Designing a minibinder against a bacterial DUF2914 protein

The target is a bacterial DUF2914 domain-containing protein, and the sequence used here may represent just one domain of it. Its binding site consists of beta strands and a neighbouring loop.

Target sequence: MCGIEQWRCFLARIYLLVVVSLPAFAEPPDSSPIPEARVARAVFTSGIEAREPLDRMVVLENSATSIYFFTDLRNLQGRKVTHRWEFDGQVISEIPFEVGGPRWRVFSQKTLNPNMLGKWTVVVVDQSGWPLHASIFEYKPAE

Starting minibinder, 74 residues: ESFDKLLDKFKENDKLKKYYKKLKRIYKRIKNPEYRELLQDAVSYLSNFKNEGLFSEDEFKKLMKHFKEALDAA

In silico complex, binder last:
């Protein structure tokens, strides 16, 4: 059940033990702001290098059949986030990711049928199916 | 089954062989805590490959287990 998250749970226990062993003469800092879970960036791109998109695309000509969708996930650690690729109102593929940190950059790749022209959507959803983000690109005929 | 043996299955696949070197590099480097964020890249590659049917659920789980064990050794 807890694949990748087992080692995250182990690290969290170490931090807890350190905190408990500190002297408690005064309360440490008050409540801190809770960082907001969000999709900080969502980019269609021709490629990924060093965990960053090479470019930003909103249109792709069908002479190319490979496209990447990049997301920079913030404060979603411990959750499963899915890239759901949709075309013409139908789910074409779903690529799930286990999020392992507060700044987590993941991408999915799609090999496109050059005849499936029009608007493609990727919906970024959490484990409950709640939409966190949606992005669209236009797949159009080459000149 | 060792990581190298599992990964060698992908040397013969034209779609996967360009990622072979990347995955080997990640596996070697992730043992150093400085490079643990490279797990993000491995998760992306392996998840996409499983979704495309390029290797089985069992192969995916075995590869992820190796990455987890390498991370725990750091």
């Amino acid at each position: 059940m807890c694949g990748i998250e087992q080692w995250r749970c182990f690290l969290a226990r170490i931090y807890l033990l350190v905190v408990v062993s500190l002297p408690a003469f005064a309360e440490p800092p008050d409540s801190s702001p809770i960082p907001e879970a969000r999709v900080a960036r969502a980019v269609f791109t021709s490629g990924i290098e060093a965990r960053e998109p090479l470019d930003r695309m909103v249109v792709l000509e069908n002479s190319a059949t490979s496209i990447y969708f990049f997301t920079d996930l913030r404060n979603l650690q411990g959750r499963k986030v899915t890239h759901r690729w949709e075309f013409d109102g139908q789910v074409i593929s779903e690529i799930p990711f286990e999020v392992g940190g507060p700044r987590w950059r993941v991408f999915s790749q799609k090999t496109l049928n050059p005849n499936m022209l029009g608007k493609w959507t990727v919906v970024v959803v959490d484990q409950s199916g709640w939409p966190l983000h949606a992005s669209i690109f236009e797949y159009k005929p080459a000149e | 089954e060792s990581f190298d043996k599992l990964l060698d299955k992908f040397k013969e696949n034209d779609k996967l062989k360009k990622y072979y070197k990347k995955l080997k590099r990640i596996y070697k480097r992730i043992k150093n805590p400085e490079y643990r964020e490279l797990l993000q890249d491995a998760v992306s590659y392996l998840s996409n490959f499983k979704n495309e049917g390029l290797f089985s659920e069992d192969e995916f789980k075995k590869l992820m287990k190796h990455f987890k064990e390498a991370l725990d050794a750091a």

The target's strands contribute Ser93 to Glu98, Arg103 to Gln109, and Thr111, while the loop supplies Arg51. The binder meets this surface with its third helix, which lies against the target's aromatic Phe97, Trp104 and Phe107 and forms hydrogen bonds to the strand backbone.

Every structure and binding outcome described here is computed, and none comes from a measurement. Each variant is made from, and compared with, the working design, meaning the highest-ranked sequence so far.

1. S44A, in the binder's third helix, ranks lower than the starting design. Ser44 rests against target Phe107 and hydrogen-bonds to its backbone. Alanine lacks the hydroxyl, and the variant cannot be placed reliably on the target, which suggests that this small polar group helps to hold the helix in position.

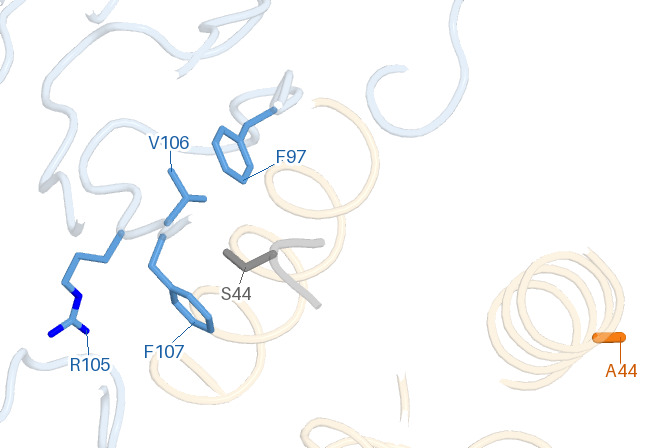
S44A overlaid on the working design's pose, with the old side chain in gray, the new one in orange, and target Phe97, Arg105, Val106 and Phe107 in blue. Dashes in these pictures mark polar contacts in a single prediction; the discussion ignores those that don't recur across predictions.

2. M64Y, in the fourth helix, is predicted to bind worse. Binder Met64 has no consistent contact with the target, yet tyrosine here leaves the binding mode uncertain. The contacts do not explain this, although a rigid ring might disturb the binder's own packing.

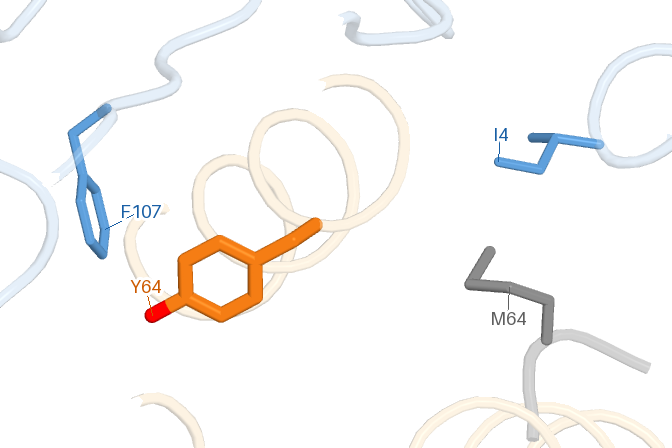
M64Y overlaid on the working design's pose, with target Ile4 and Phe107.

3. With E37M, in the third helix, the design ranks lower. Binder Glu37 only brushes target Arg51 and Arg105, and the methionine variant has no dependable placement. A negative charge near two arginines may be useful even without close contact.

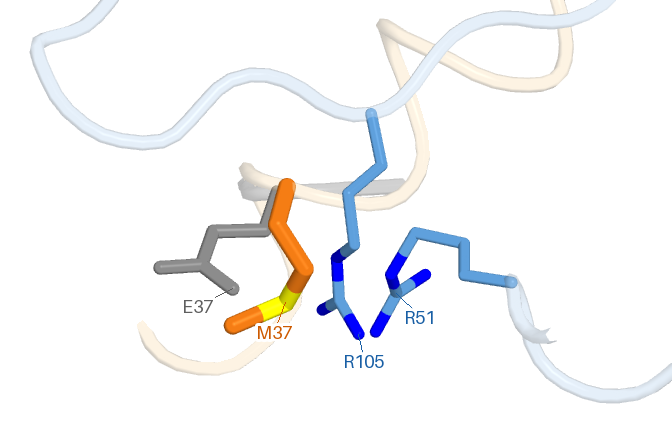
E37M superimposed on the working design, beside target Arg51 and Arg105.

4. D41E, one helical turn further along, gives worse predicted binding. Binder Asp41 lies against target Arg51 and forms a salt bridge with it. Glutamate keeps the charge but adds a methylene group, and the modelled complex becomes uncertain. The reach of the carboxylate therefore seems to matter.

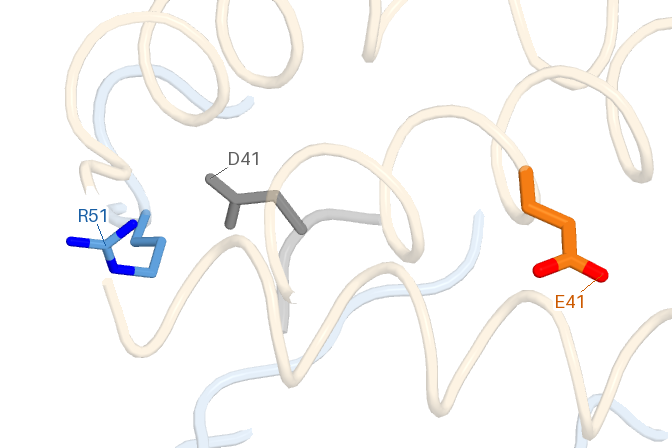
D41E superimposed on the working design, beside target Arg51.

5. K68A, in the fourth helix, ranks lower. Binder Lys68 makes no lasting contact with the target, so no lost interaction accounts for the alanine variant's poorly defined placement.

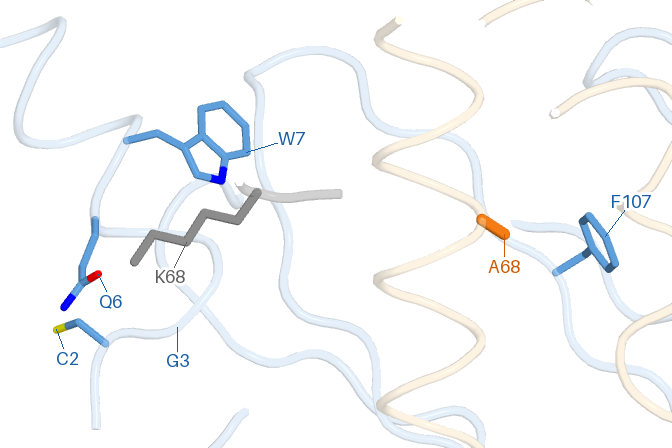
K68A overlaid on the working design's pose, with target Cys2, Gly3, Gln6, Trp7 and Phe107.

6. The S44M variant is predicted to bind worse, and the starting sequence remains the working design. Methionine cannot reproduce serine's hydrogen bond to the backbone of target Phe107, and no clear binding mode emerges. Since both a small and a large nonpolar replacement fall short, the missing hydroxyl is the simplest shared explanation.

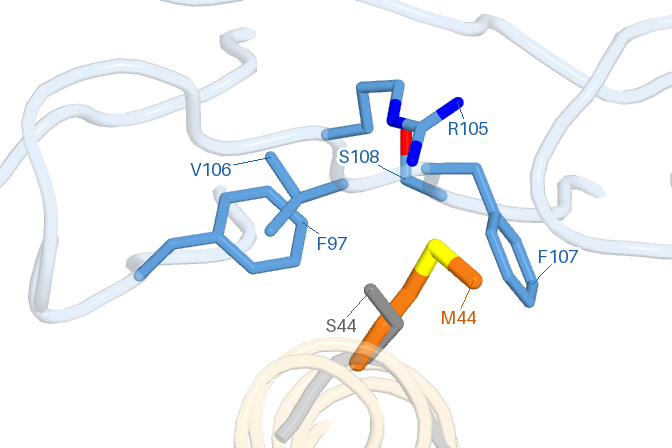
S44M superimposed on the working design, with target Phe97 and Arg105 to Ser108.

7. V43Q, in the third helix, ranks far higher and becomes the working design. Valine's only partner is target Phe97. Glutamine keeps that packing and adds hydrogen bonds to target Trp104 and the backbone of Glu98. Its longer side chain ends in an amide that can both donate and accept hydrogen bonds, which probably suits this mixture of rings and polar groups. Elsewhere, binder Glu37 settles against target Arg51 and forms a salt bridge.

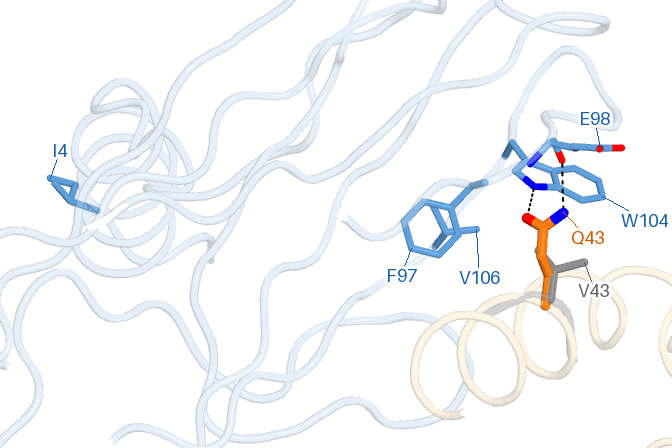
V43Q among target Ile4, Phe97, Glu98, Trp104 and Val106.

8. E52L, toward the end of the third helix, ranks far lower. Binder Glu52 only grazes target Gln109, but with leucine the binder has no trustworthy position on the target. So slight a contact does not explain so large a loss.

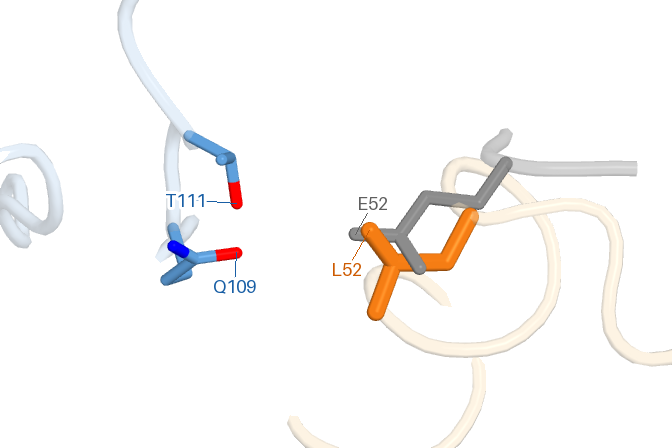
E52L with target Gln109 and Thr111.

9. L39Y, in the third helix, is predicted to bind far better and is carried forward. Both leucine and tyrosine lie against target Trp104, but a flat aromatic ring may fit the indole more fully. The surrounding contacts also shift: binder Leu38 now meets target Arg51, binder Gln40 stops packing against Arg51 and Arg105, and binder Ser47 loses its hydrogen bond to the backbone of target Pro96. The gains apparently outweigh these losses.

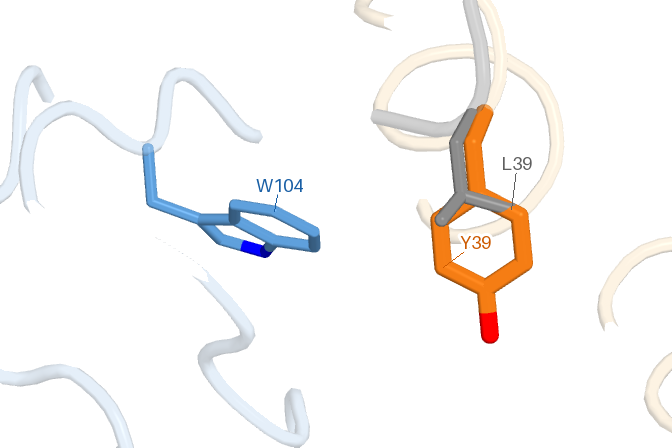
L39Y beside target Trp104.

10. Q43I sends the design far lower in rank. Isoleucine packs against target Phe97 and Trp104 but cannot make glutamine's hydrogen bonds to Trp104 and the Glu98 backbone. At target Arg51, binder Gln40 regains contact while Leu38 loses it. Valine and isoleucine both trail glutamine, suggesting that hydrophobic packing at position 43 cannot replace the amide's bonds.

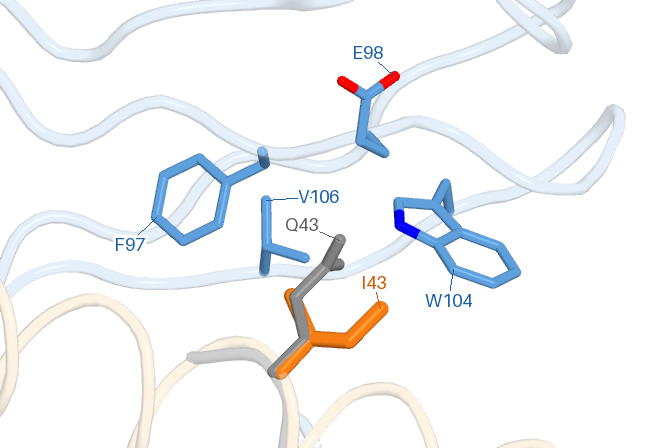
Q43I with target Phe97, Glu98, Trp104 and Val106.

11. L38E, in the third helix, leaves the ranking about the same and is not kept. Leucine rests against target Arg51, whereas glutamate hardly engages it. An opposite charge placed near an arginine does not necessarily produce a salt bridge.

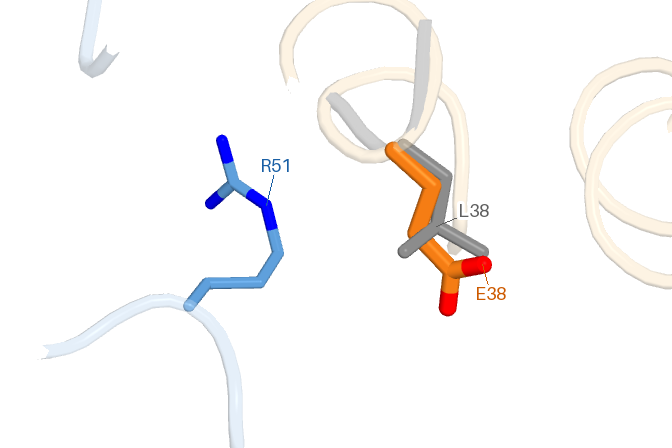
L38E beside target Arg51.

12. L38D and F55I together rank higher, and both enter the working design. Binder Asp38 replaces leucine's packing with a salt bridge to target Arg51, while binder Glu37 gives up its own bridge to that residue. Binder Gln40 gains packing against Arg51, and Gln43 against target Trp104. Position 55, in a binder loop, has no regular target contact as either phenylalanine or isoleucine. The shorter acid may present its charge better than glutamate does at position 38, but neither substitution is tested alone, so the credit cannot be assigned.

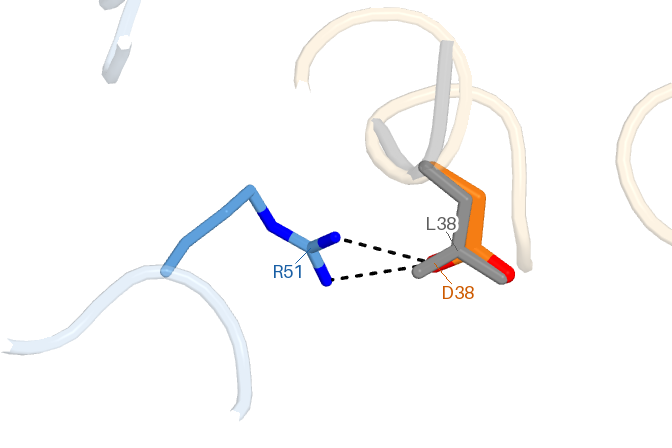
L38D beside target Arg51.

13. The combination of D41E and Q43A is predicted to bind far worse. Binder Glu41 touches target Arg51 and Phe107 but lacks aspartate's salt bridge. Ala43 scarcely reaches target Phe97 and loses glutamine's interactions with Glu98 and Trp104. At target Arg51, binder Glu37 trades a backbone hydrogen bond for a salt bridge, and binder Gln40 loses its packing. Earlier variants suggest that both substitutions could contribute, in unknown shares.

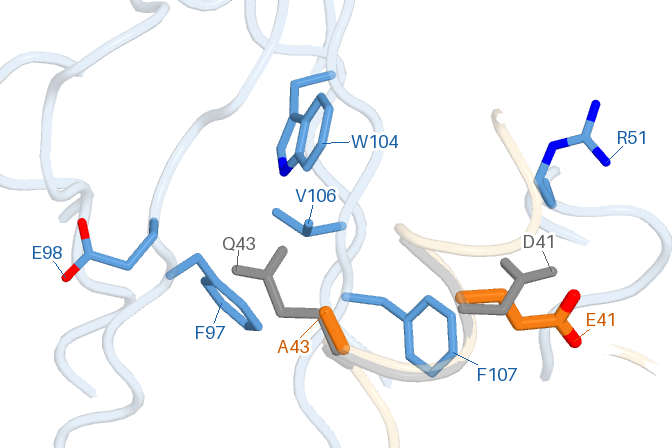
D41E and Q43A with target Arg51, Phe97, Glu98, Trp104, Val106 and Phe107.

14. With N48H, in the third helix, predicted binding is essentially unchanged, so asparagine stays. Binder Asn48 hydrogen-bonds to the backbone of target Phe107 and Gln109 and lies against Ser108 and Gln109. Histidine confines both its hydrogen bonding and its packing to Gln109. Its polar ring may compensate for the interactions it gives up.

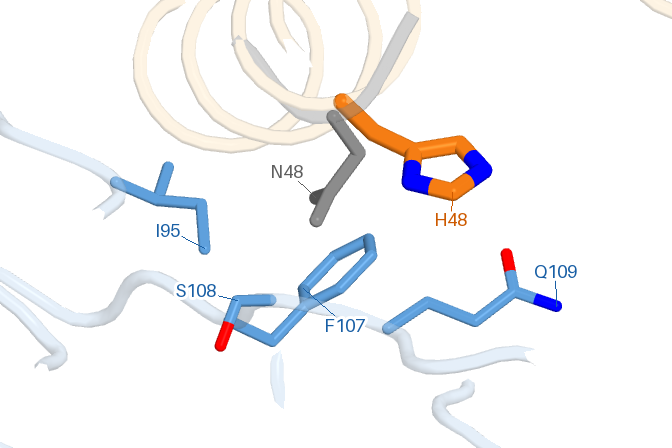
N48H with target Ile95, Phe107, Ser108 and Gln109.

15. D41Y paired with E52L ranks far lower. Tyrosine removes the charge that pairs with target Arg51, and leucine replaces a binder glutamate in light contact with target Gln109 and Thr111. The resulting complex is too uncertain to show new contacts. Because E52L alone causes a large drop in an earlier working design, the cost of tyrosine itself remains unknown.

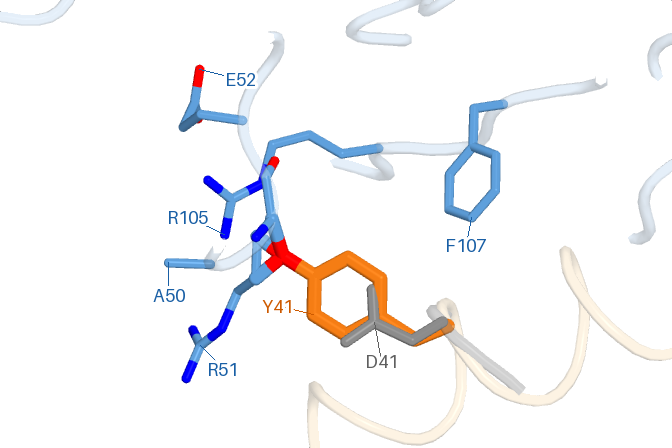
D41Y with the target's Ala50, Arg51, Glu52, Arg105 and Phe107.

16. S47E, in the third helix, ranks about level with the working design and is not adopted. Serine contacts target Phe97, and the longer glutamate reaches Pro96 as well. However, binder Glu37 loses its backbone hydrogen bond to target Arg51, and binder Gln43 no longer packs against target Trp104. These changes may roughly cancel.

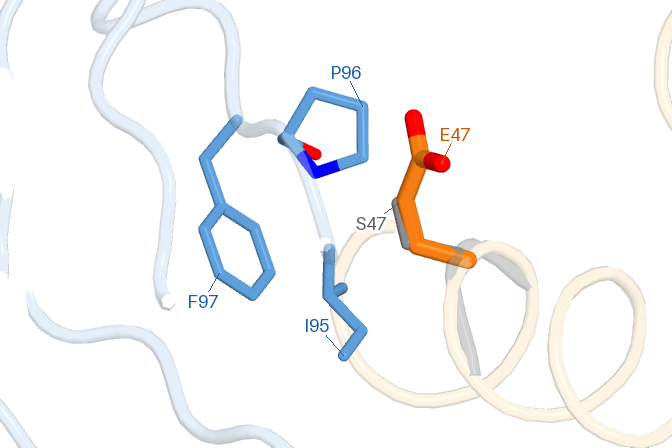
S47E with target Ile95, Pro96 and Phe97.

The highest-ranked design is variant 12, which carries L38D, L39Y, V43Q and F55I. It is predicted to bind far better than the starting sequence, and its interface is modelled with confidence.

Final sequence: ESFDKLLDKFKENDKLKKYYKKLKRIYKRIKNPEYREDYQDAQSYLSNFKNEGLISEDEFKKLMKHFKEALDAA

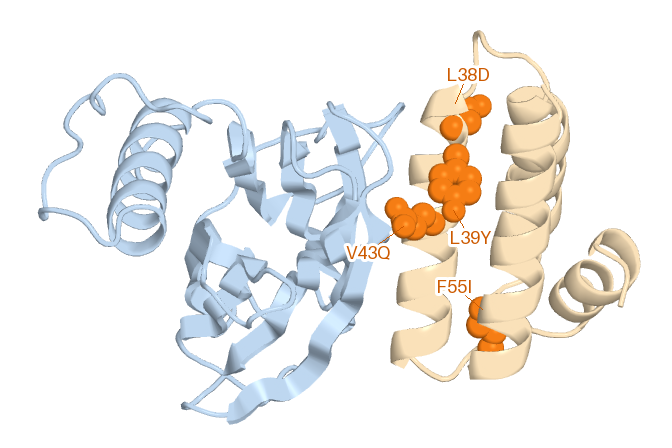
The whole final complex, with the target in pale blue, the binder in pale orange, and side chains that differ from the start as orange spheres.

The predictions favor a helix that combines aromatic packing with hydrogen bonds to the target's strand backbone. The clearest preferences are tyrosine at binder position 39, against target Trp104, and glutamine at 43, engaging target Phe97, Glu98 and Trp104. Binder Gln40, Ser44 and Asn48 bond to the target backbone at Arg105, Phe107 and Gln109, while binder Tyr45, Ser47 and Asn51 cover target Phe107, Phe97 and Ile95, respectively. Acids suit the arginines: binder Asp38 and Asp41 pair with target Arg51, and binder Glu37 with target Arg105.

Histidine at binder position 48 and glutamate at 47 appear tolerated. The predictions disfavor nonpolar replacements at 43 and 44, a longer acid at 41, and the exchange of binder Glu37 or Glu52 for a hydrophobic residue. They also favor keeping binder Met64 and Lys68, although neither has a consistent partner on the target.